# Nanobody mutations against Yarrowia ATG10

The target is the ubiquitin-like-conjugating enzyme ATG10 from Yarrowia.

Target sequence: MEGFEQLQDGWRDDCHVRWRDQNLQITRIGPAHQTAIYDIIWSQIYACPVVYMSCYRDSDPVTLLDDFVTFMAELNVSITPDIAITQGEHPHTGLPVFFLHPCKTRETVDILMQDEEMKGKSEAEVWMESYGRVVGLERRVSK

Starting nanobody, numbered sequentially along the chain: QVQLQESGGGLVQAGGSLRLSCAASGNIDDTYDMGWYRQAPGKEREFVAAIYVADLTVYADSVKGRFTISRDNAKNTVYLQMNSLKPEDTAVYYCASLYTTYWGQGTQVTVSS

All structures and binding effects here are computed predictions, not measurements.

## Y to R at position 52 and V to M at position 58

In the binder's CDR2, Y52 rests against target I37 and V58 against target Y56. Where both mutations are made, predicted affinity slips, and the starting sequence remains the working design. The complex cannot be modelled reliably, so the new contacts are unknown. A charged arginine may suit the hydrophobic I37 poorly, but neither mutation can be singled out.

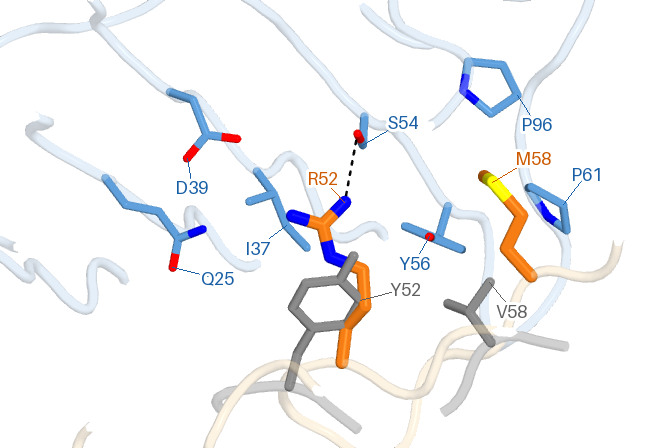
Y to R at position 52 and V to M at position 58, with old side chains gray, new ones orange and target residues, including I37 and Y56, blue. Each close-up shows one of several predicted models, with close polar atoms joined by dashes; the discussion ignores those that don't recur across predictions.

## Y to D at position 32

Binder Y32, in CDR1, lies against target R18. The predicted effect of aspartate on binding is favorable, and it joins the working design. D32 forms salt bridges with target R18 and R20, so a negative charge probably complements these neighboring arginines better than a neutral ring does.

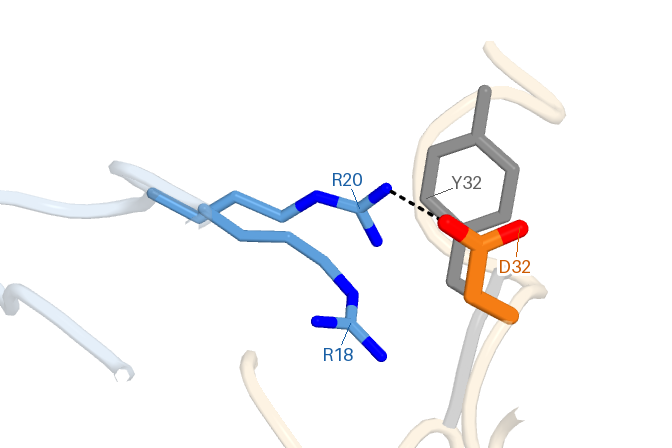
Y to D at position 32, with target R18 and R20.

## A to V at position 54

Binder A54, in CDR2, only grazes target I29. Valine is evaluated for its effect on binding, and the prediction is favorable, so it is carried forward. V54 reaches target H16, T27 and I29. Its extra methyl groups likely fill space over the target's strands that alanine leaves open.

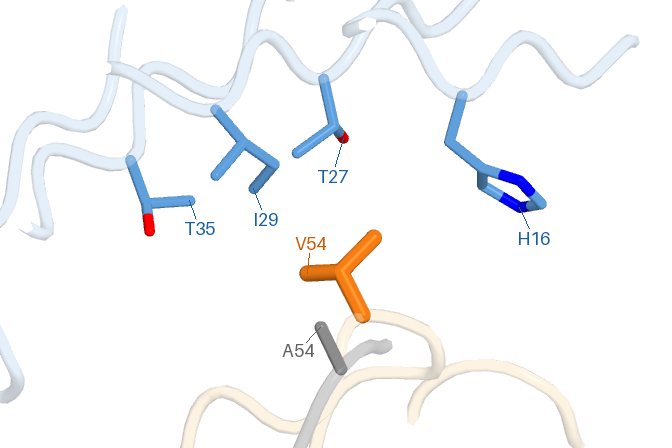
A to V at position 54, with target H16, T27, I29 and T35.

## T to K at position 57

Binder T57, in CDR2, makes a backbone hydrogen bond to target S59. The model gives essentially unaltered binding for lysine, and the working design keeps threonine. The bond persists, and binder T101 gains contact with target H92. A main-chain interaction can survive a side-chain swap, which may explain the tolerance.

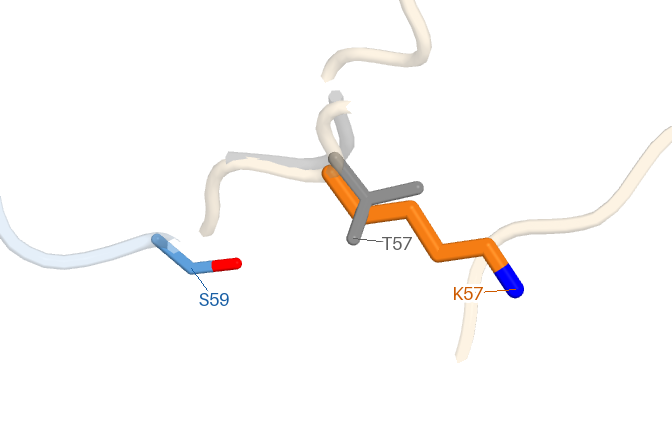
T to K at position 57, with target S59.

## L to P at position 98

Binder L98, in CDR3, sits against T93 in a target loop. With proline here, predicted affinity falls sharply, and leucine stays.

P98 only brushes target H92 and T93, and the binder's framework Y37 loses its hydrogen bond to the T93 backbone. Binder K64 also loses a salt bridge with target D60, while binder Y99 shifts from target R18 toward D39 and H90. Leucine may help seat the target loop where Y37 can reach it.

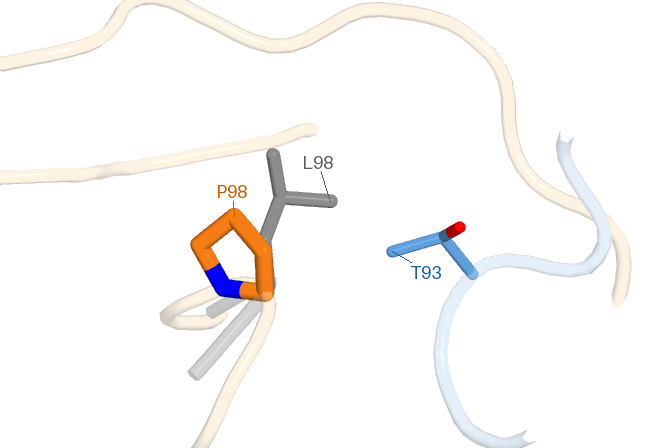
L to P at position 98, with target T93.

## D to N at position 33 and Y to L at position 99

Binder D33, in CDR1, forms a salt bridge with target R18, and Y99, in CDR3, lies against target R18, R20 and Q25. The predicted effect of the pair on binding is favorable, and both enter the working design.

N33 hydrogen bonds to target Q25. L99 keeps the tyrosine's contacts and adds backbone hydrogen bonds to target N23 and H92. Binder L56, T100 and T101 gain contact with target S59, R20 and H92, respectively, though the salt bridge from binder K64 to target D60 goes. A smaller side chain may let CDR3 settle closer, and D32 may make a neighboring acid dispensable, but neither mutation can be credited alone.

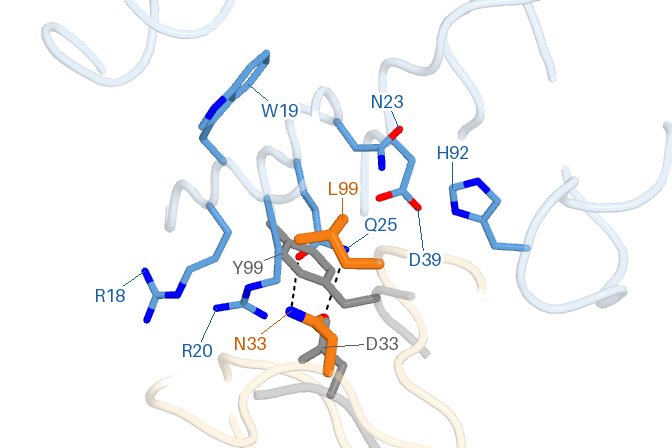
D to N at position 33 and Y to L at position 99, with target R18, R20, N23, Q25 and H92.

## L to N at position 98

Binder L98 contacts target T93 in the updated working design. Asparagine is evaluated there, and the predicted effect on binding is strongly unfavorable, so it is not kept.

N98 makes only glancing contact with target R18. The bond from binder Y37 to target T93 disappears, binder L99 leaves target R20, and binder D30 moves near the like-charged target D21. Although asparagine resembles leucine in shape, its polar amide probably cannot replace the nonpolar contact.

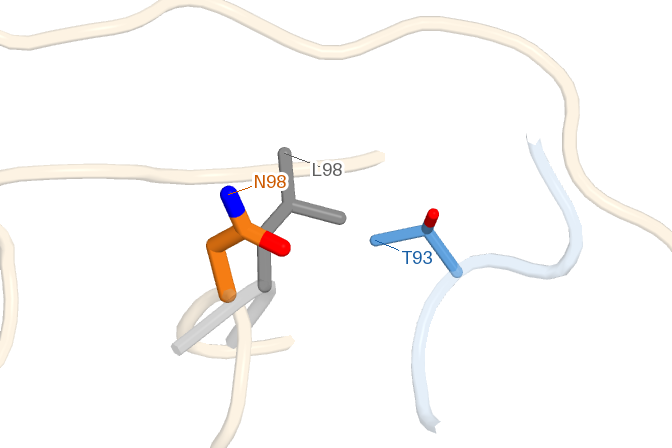
L to N at position 98, with target T93.

## L to P at position 98, alongside N33 and L99

Proline now replaces the leucine against target T93 in a binder carrying N33 and L99. The model predicts impaired binding, and leucine is retained. P98 touches T93 and makes a backbone hydrogen bond to target H92, yet binder Y37 again loses its bond to T93. Touching the loop is apparently not enough, and leucine's reach may matter too.

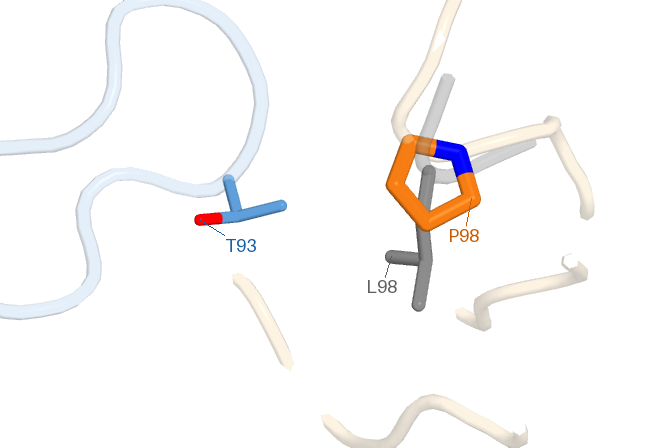
L to P at position 98, with target T93.

## T to G at position 31

Binder T31, in CDR1, has no consistent contact with the target. Where it becomes glycine, predicted affinity slips, so threonine stays. G31 skims target R18, and binder D30 loses its salt bridge with target R20. Glycine's flexibility may unsettle the loop that presents the binder's acidic residues.

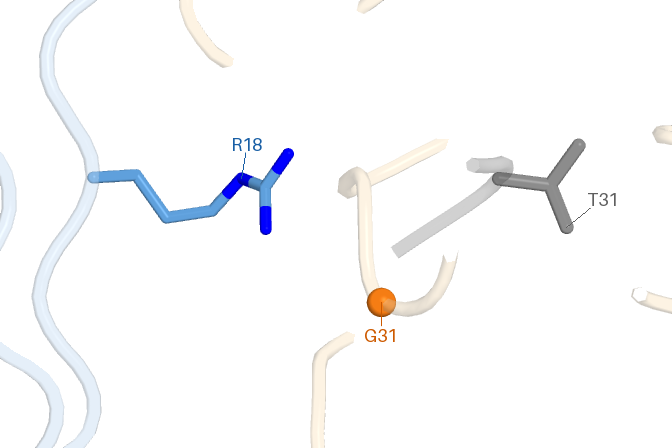
T to G at position 31, with the old binder laid onto the new pose and target R18 drawn.

## T to S at position 100

Binder T100, in CDR3, rests against target R20 and D21. The predicted effect of serine on binding is neutral, and the working design is unchanged. S100 keeps the D21 contact but not the one with R20, suggesting that threonine's methyl group contributes little.

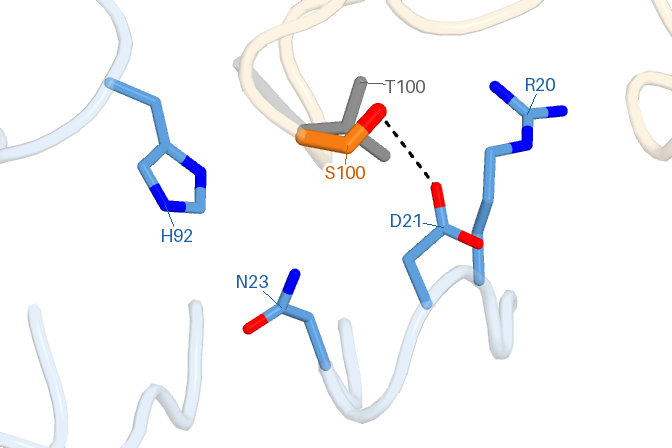
T to S at position 100, with target R20, D21, N23 and H92.

## T to W at position 100

Tryptophan is evaluated in place of the same threonine beside target R20 and D21. The prediction for binding is unfavorable, and the mutation is dropped. Despite its size, W100 makes only faint contact with target R20, D21 and N23. This polar surface seems to accommodate small side chains but offer no pocket for a large ring.

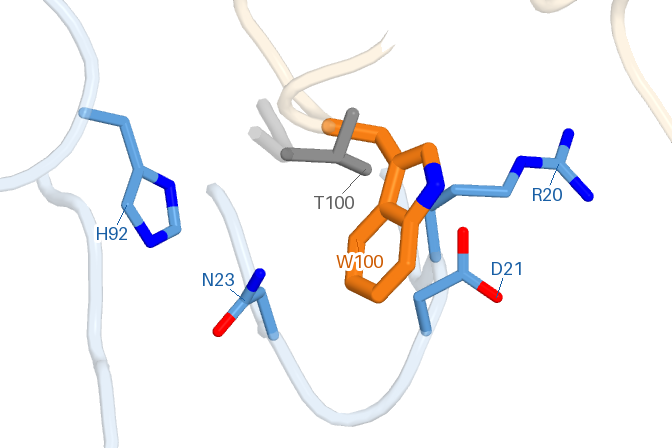
T to W at position 100, with target R20, D21, N23 and H92.

## N to Y at position 33

Binder N33 hydrogen bonds to target Q25. The model gives severely impaired binding for tyrosine, so asparagine remains. Y33 lies against target R18 and Q25 and hydrogen bonds to Q25 and T27. These added contacts do not explain the loss, though the ring may be too bulky for a site that takes aspartate or asparagine.

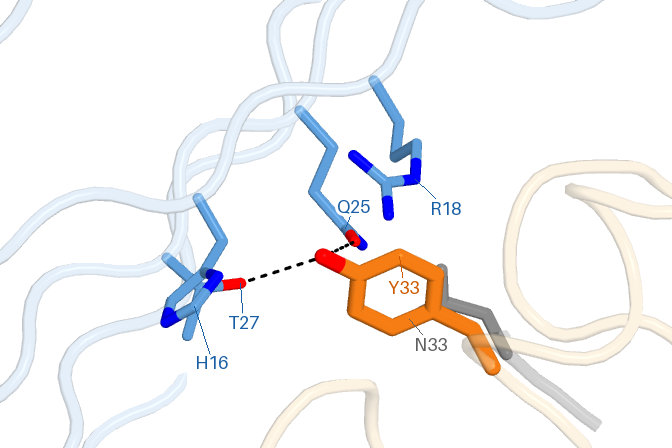
N to Y at position 33, with target H16, R18, Q25 and T27.

## L to T at position 99

Binder L99 lies against target R18, R20 and Q25, with backbone hydrogen bonds to N23 and H92. With threonine in its place, predicted affinity declines, and leucine is kept.

T99 retains only the R20 contact. Binder T100 leaves target R20 and binder Y102 loses its hydrogen bond to target D21, although binder D29 gains contact with R20. Threonine is probably too short to span the surface that both leucine and tyrosine cover.

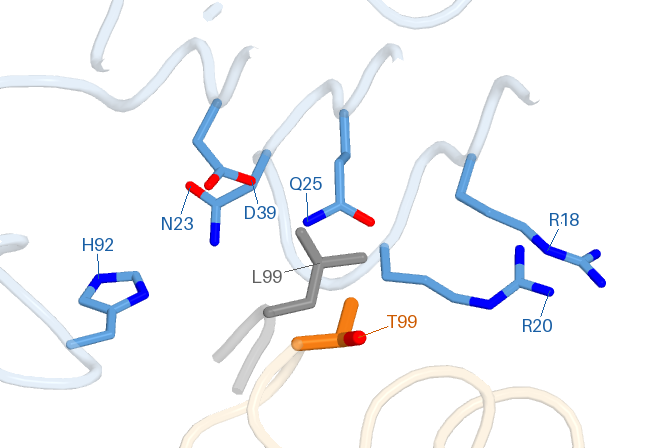
L to T at position 99, with target R18, R20, N23, Q25 and H92.

## L to E at position 98

This design puts an acid in place of the leucine against target T93. The predicted effect on binding is strongly detrimental, and the working design stands.

E98 finds no stable partner. Binder Y37 and Y102 lose their hydrogen bonds to target T93 and D21, and binder T101 leaves target H92. As with asparagine and proline, losing leucine's nonpolar bulk seems to unseat the loop, and an unpaired charge may add to the cost.

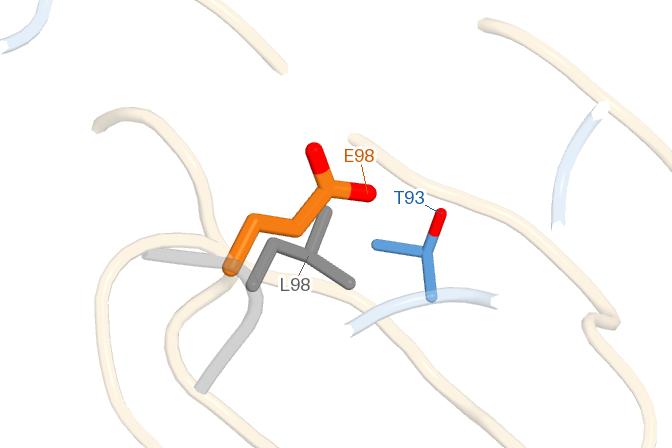
L to E at position 98, with target T93.

## V to T at position 54

Binder V54 sits against target H16 and I29 in the working design. Threonine is evaluated for its effect on binding, and the prediction is strongly unfavorable, so valine stays. T54 keeps I29 but loses H16. Because the two side chains are nearly the same shape, the likely cause is a hydroxyl where a methyl is preferred. Together with alanine, this suggests that both size and hydrophobicity matter.

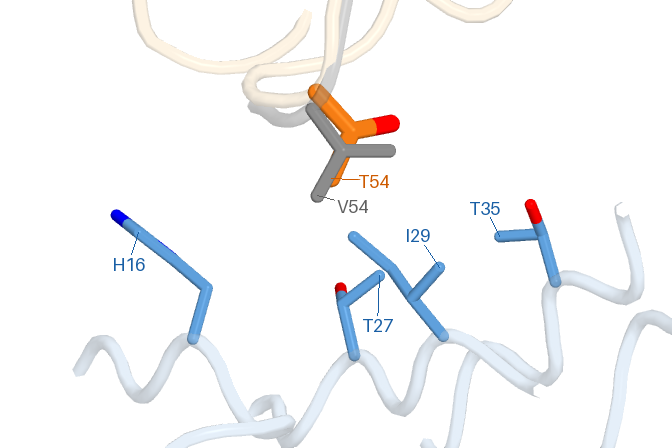
V to T at position 54, with target H16, T27, I29 and T35.

## T to K at position 57 and L to P at position 98

Binder T57 has its backbone hydrogen bond to target S59, and L98 rests against target T93. The model predicts impaired binding for the pair, and neither mutation is adopted.

K57 only grazes S59. P98 touches T93 and bonds through its backbone to target H92, while binder Y37 loses its bond to T93. Proline is the likelier cause, since alone it gives a similar result, whereas lysine is neutral in an earlier working design.

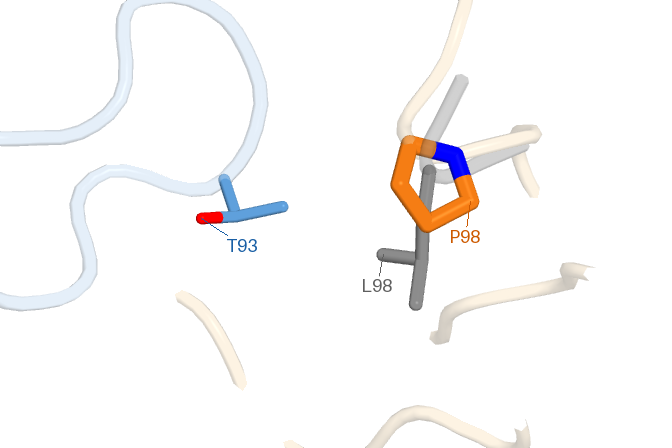
L to P at position 98, with target T93.

## Y to S at position 52

Binder Y52 lies against target I37. Where it alone becomes serine, predicted affinity drops steeply, and tyrosine is retained. As in the design with arginine here, no trustworthy arrangement of the complex emerges. Contacts therefore cannot explain the result, but both designs fit the idea that the aromatic ring helps anchor CDR2.

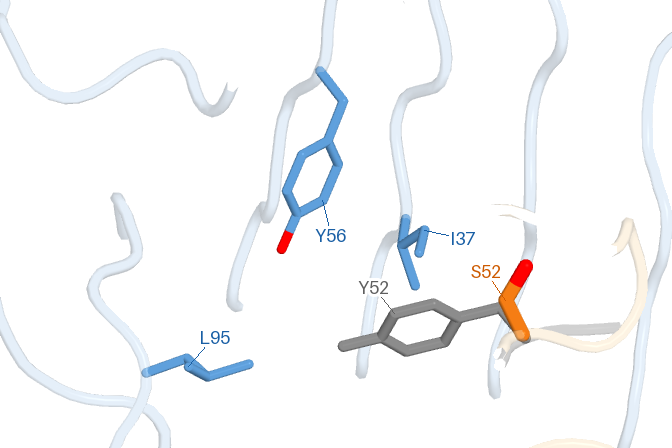
Y to S at position 52, with target I37, Y56 and L95.

## L to I at position 56

Binder L56, in CDR2, nestles against target T35, Y56 and S59. The predicted effect of isoleucine on binding is strongly detrimental, so leucine stays. I56 keeps those contacts and adds target D58, while binder D30 gains contact with target R20. The contacts do not account for the drop. Branching nearer the backbone may strain the loop or worsen its fit.

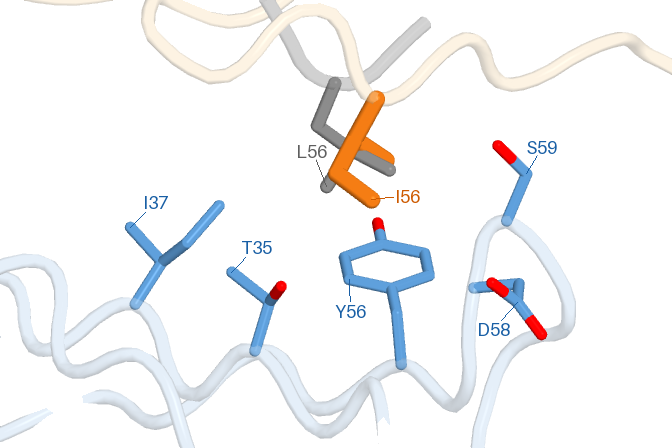
L to I at position 56, with target T35, I37, Y56, D58 and S59.

## The final design

The best design overall carries Y to D at position 32, D to N at position 33, A to V at position 54 and Y to L at position 99. It is predicted to bind far better than the starting nanobody, with moderate confidence in the modelled interface.

Final sequence: QVQLQESGGGLVQAGGSLRLSCAASGNIDDTDNMGWYRQAPGKEREFVAAIYVVDLTVYADSVKGRFTISRDNAKNTVYLQMNSLKPEDTAVYYCASLLTTYWGQGTQVTVSS

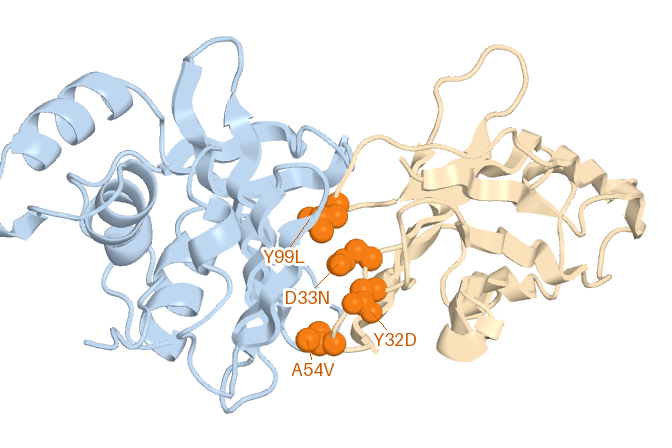
The whole final complex, with the target pale blue, the binder pale orange and side chains that differ from the start as orange spheres.

## What this target wants from a binder

The predictions favor acidic CDR1 side chains facing the target's arginines, with binder D30 meeting R20 and D32 meeting R18. Beside them, they favor a compact polar residue at binder position 33 for target Q25, and threonine over glycine at position 31.

In CDR2, they favor closely fitted hydrophobic side chains: binder Y52 against target I37, V54 against H16 and I29, and L56 against T35, Y56 and S59. Even near matches, such as threonine at binder position 54 or isoleucine at 56, carry large predicted costs.

In CDR3, they favor leucine at binder positions 98 and 99. L98 meets target T93, and every replacement tried loses the hydrogen bond from binder Y37 to that residue. L99 covers target R18, R20 and Q25, though its advantage over tyrosine is seen only together with N33.

The modelled room for variation lies at binder position 57, which tolerates lysine, and position 100, which tolerates serine. The predictions argue against large aromatic rings at binder positions 33 and 100, against shortening the side chains at 52 and 99, and against proline, polar or charged residues at 98.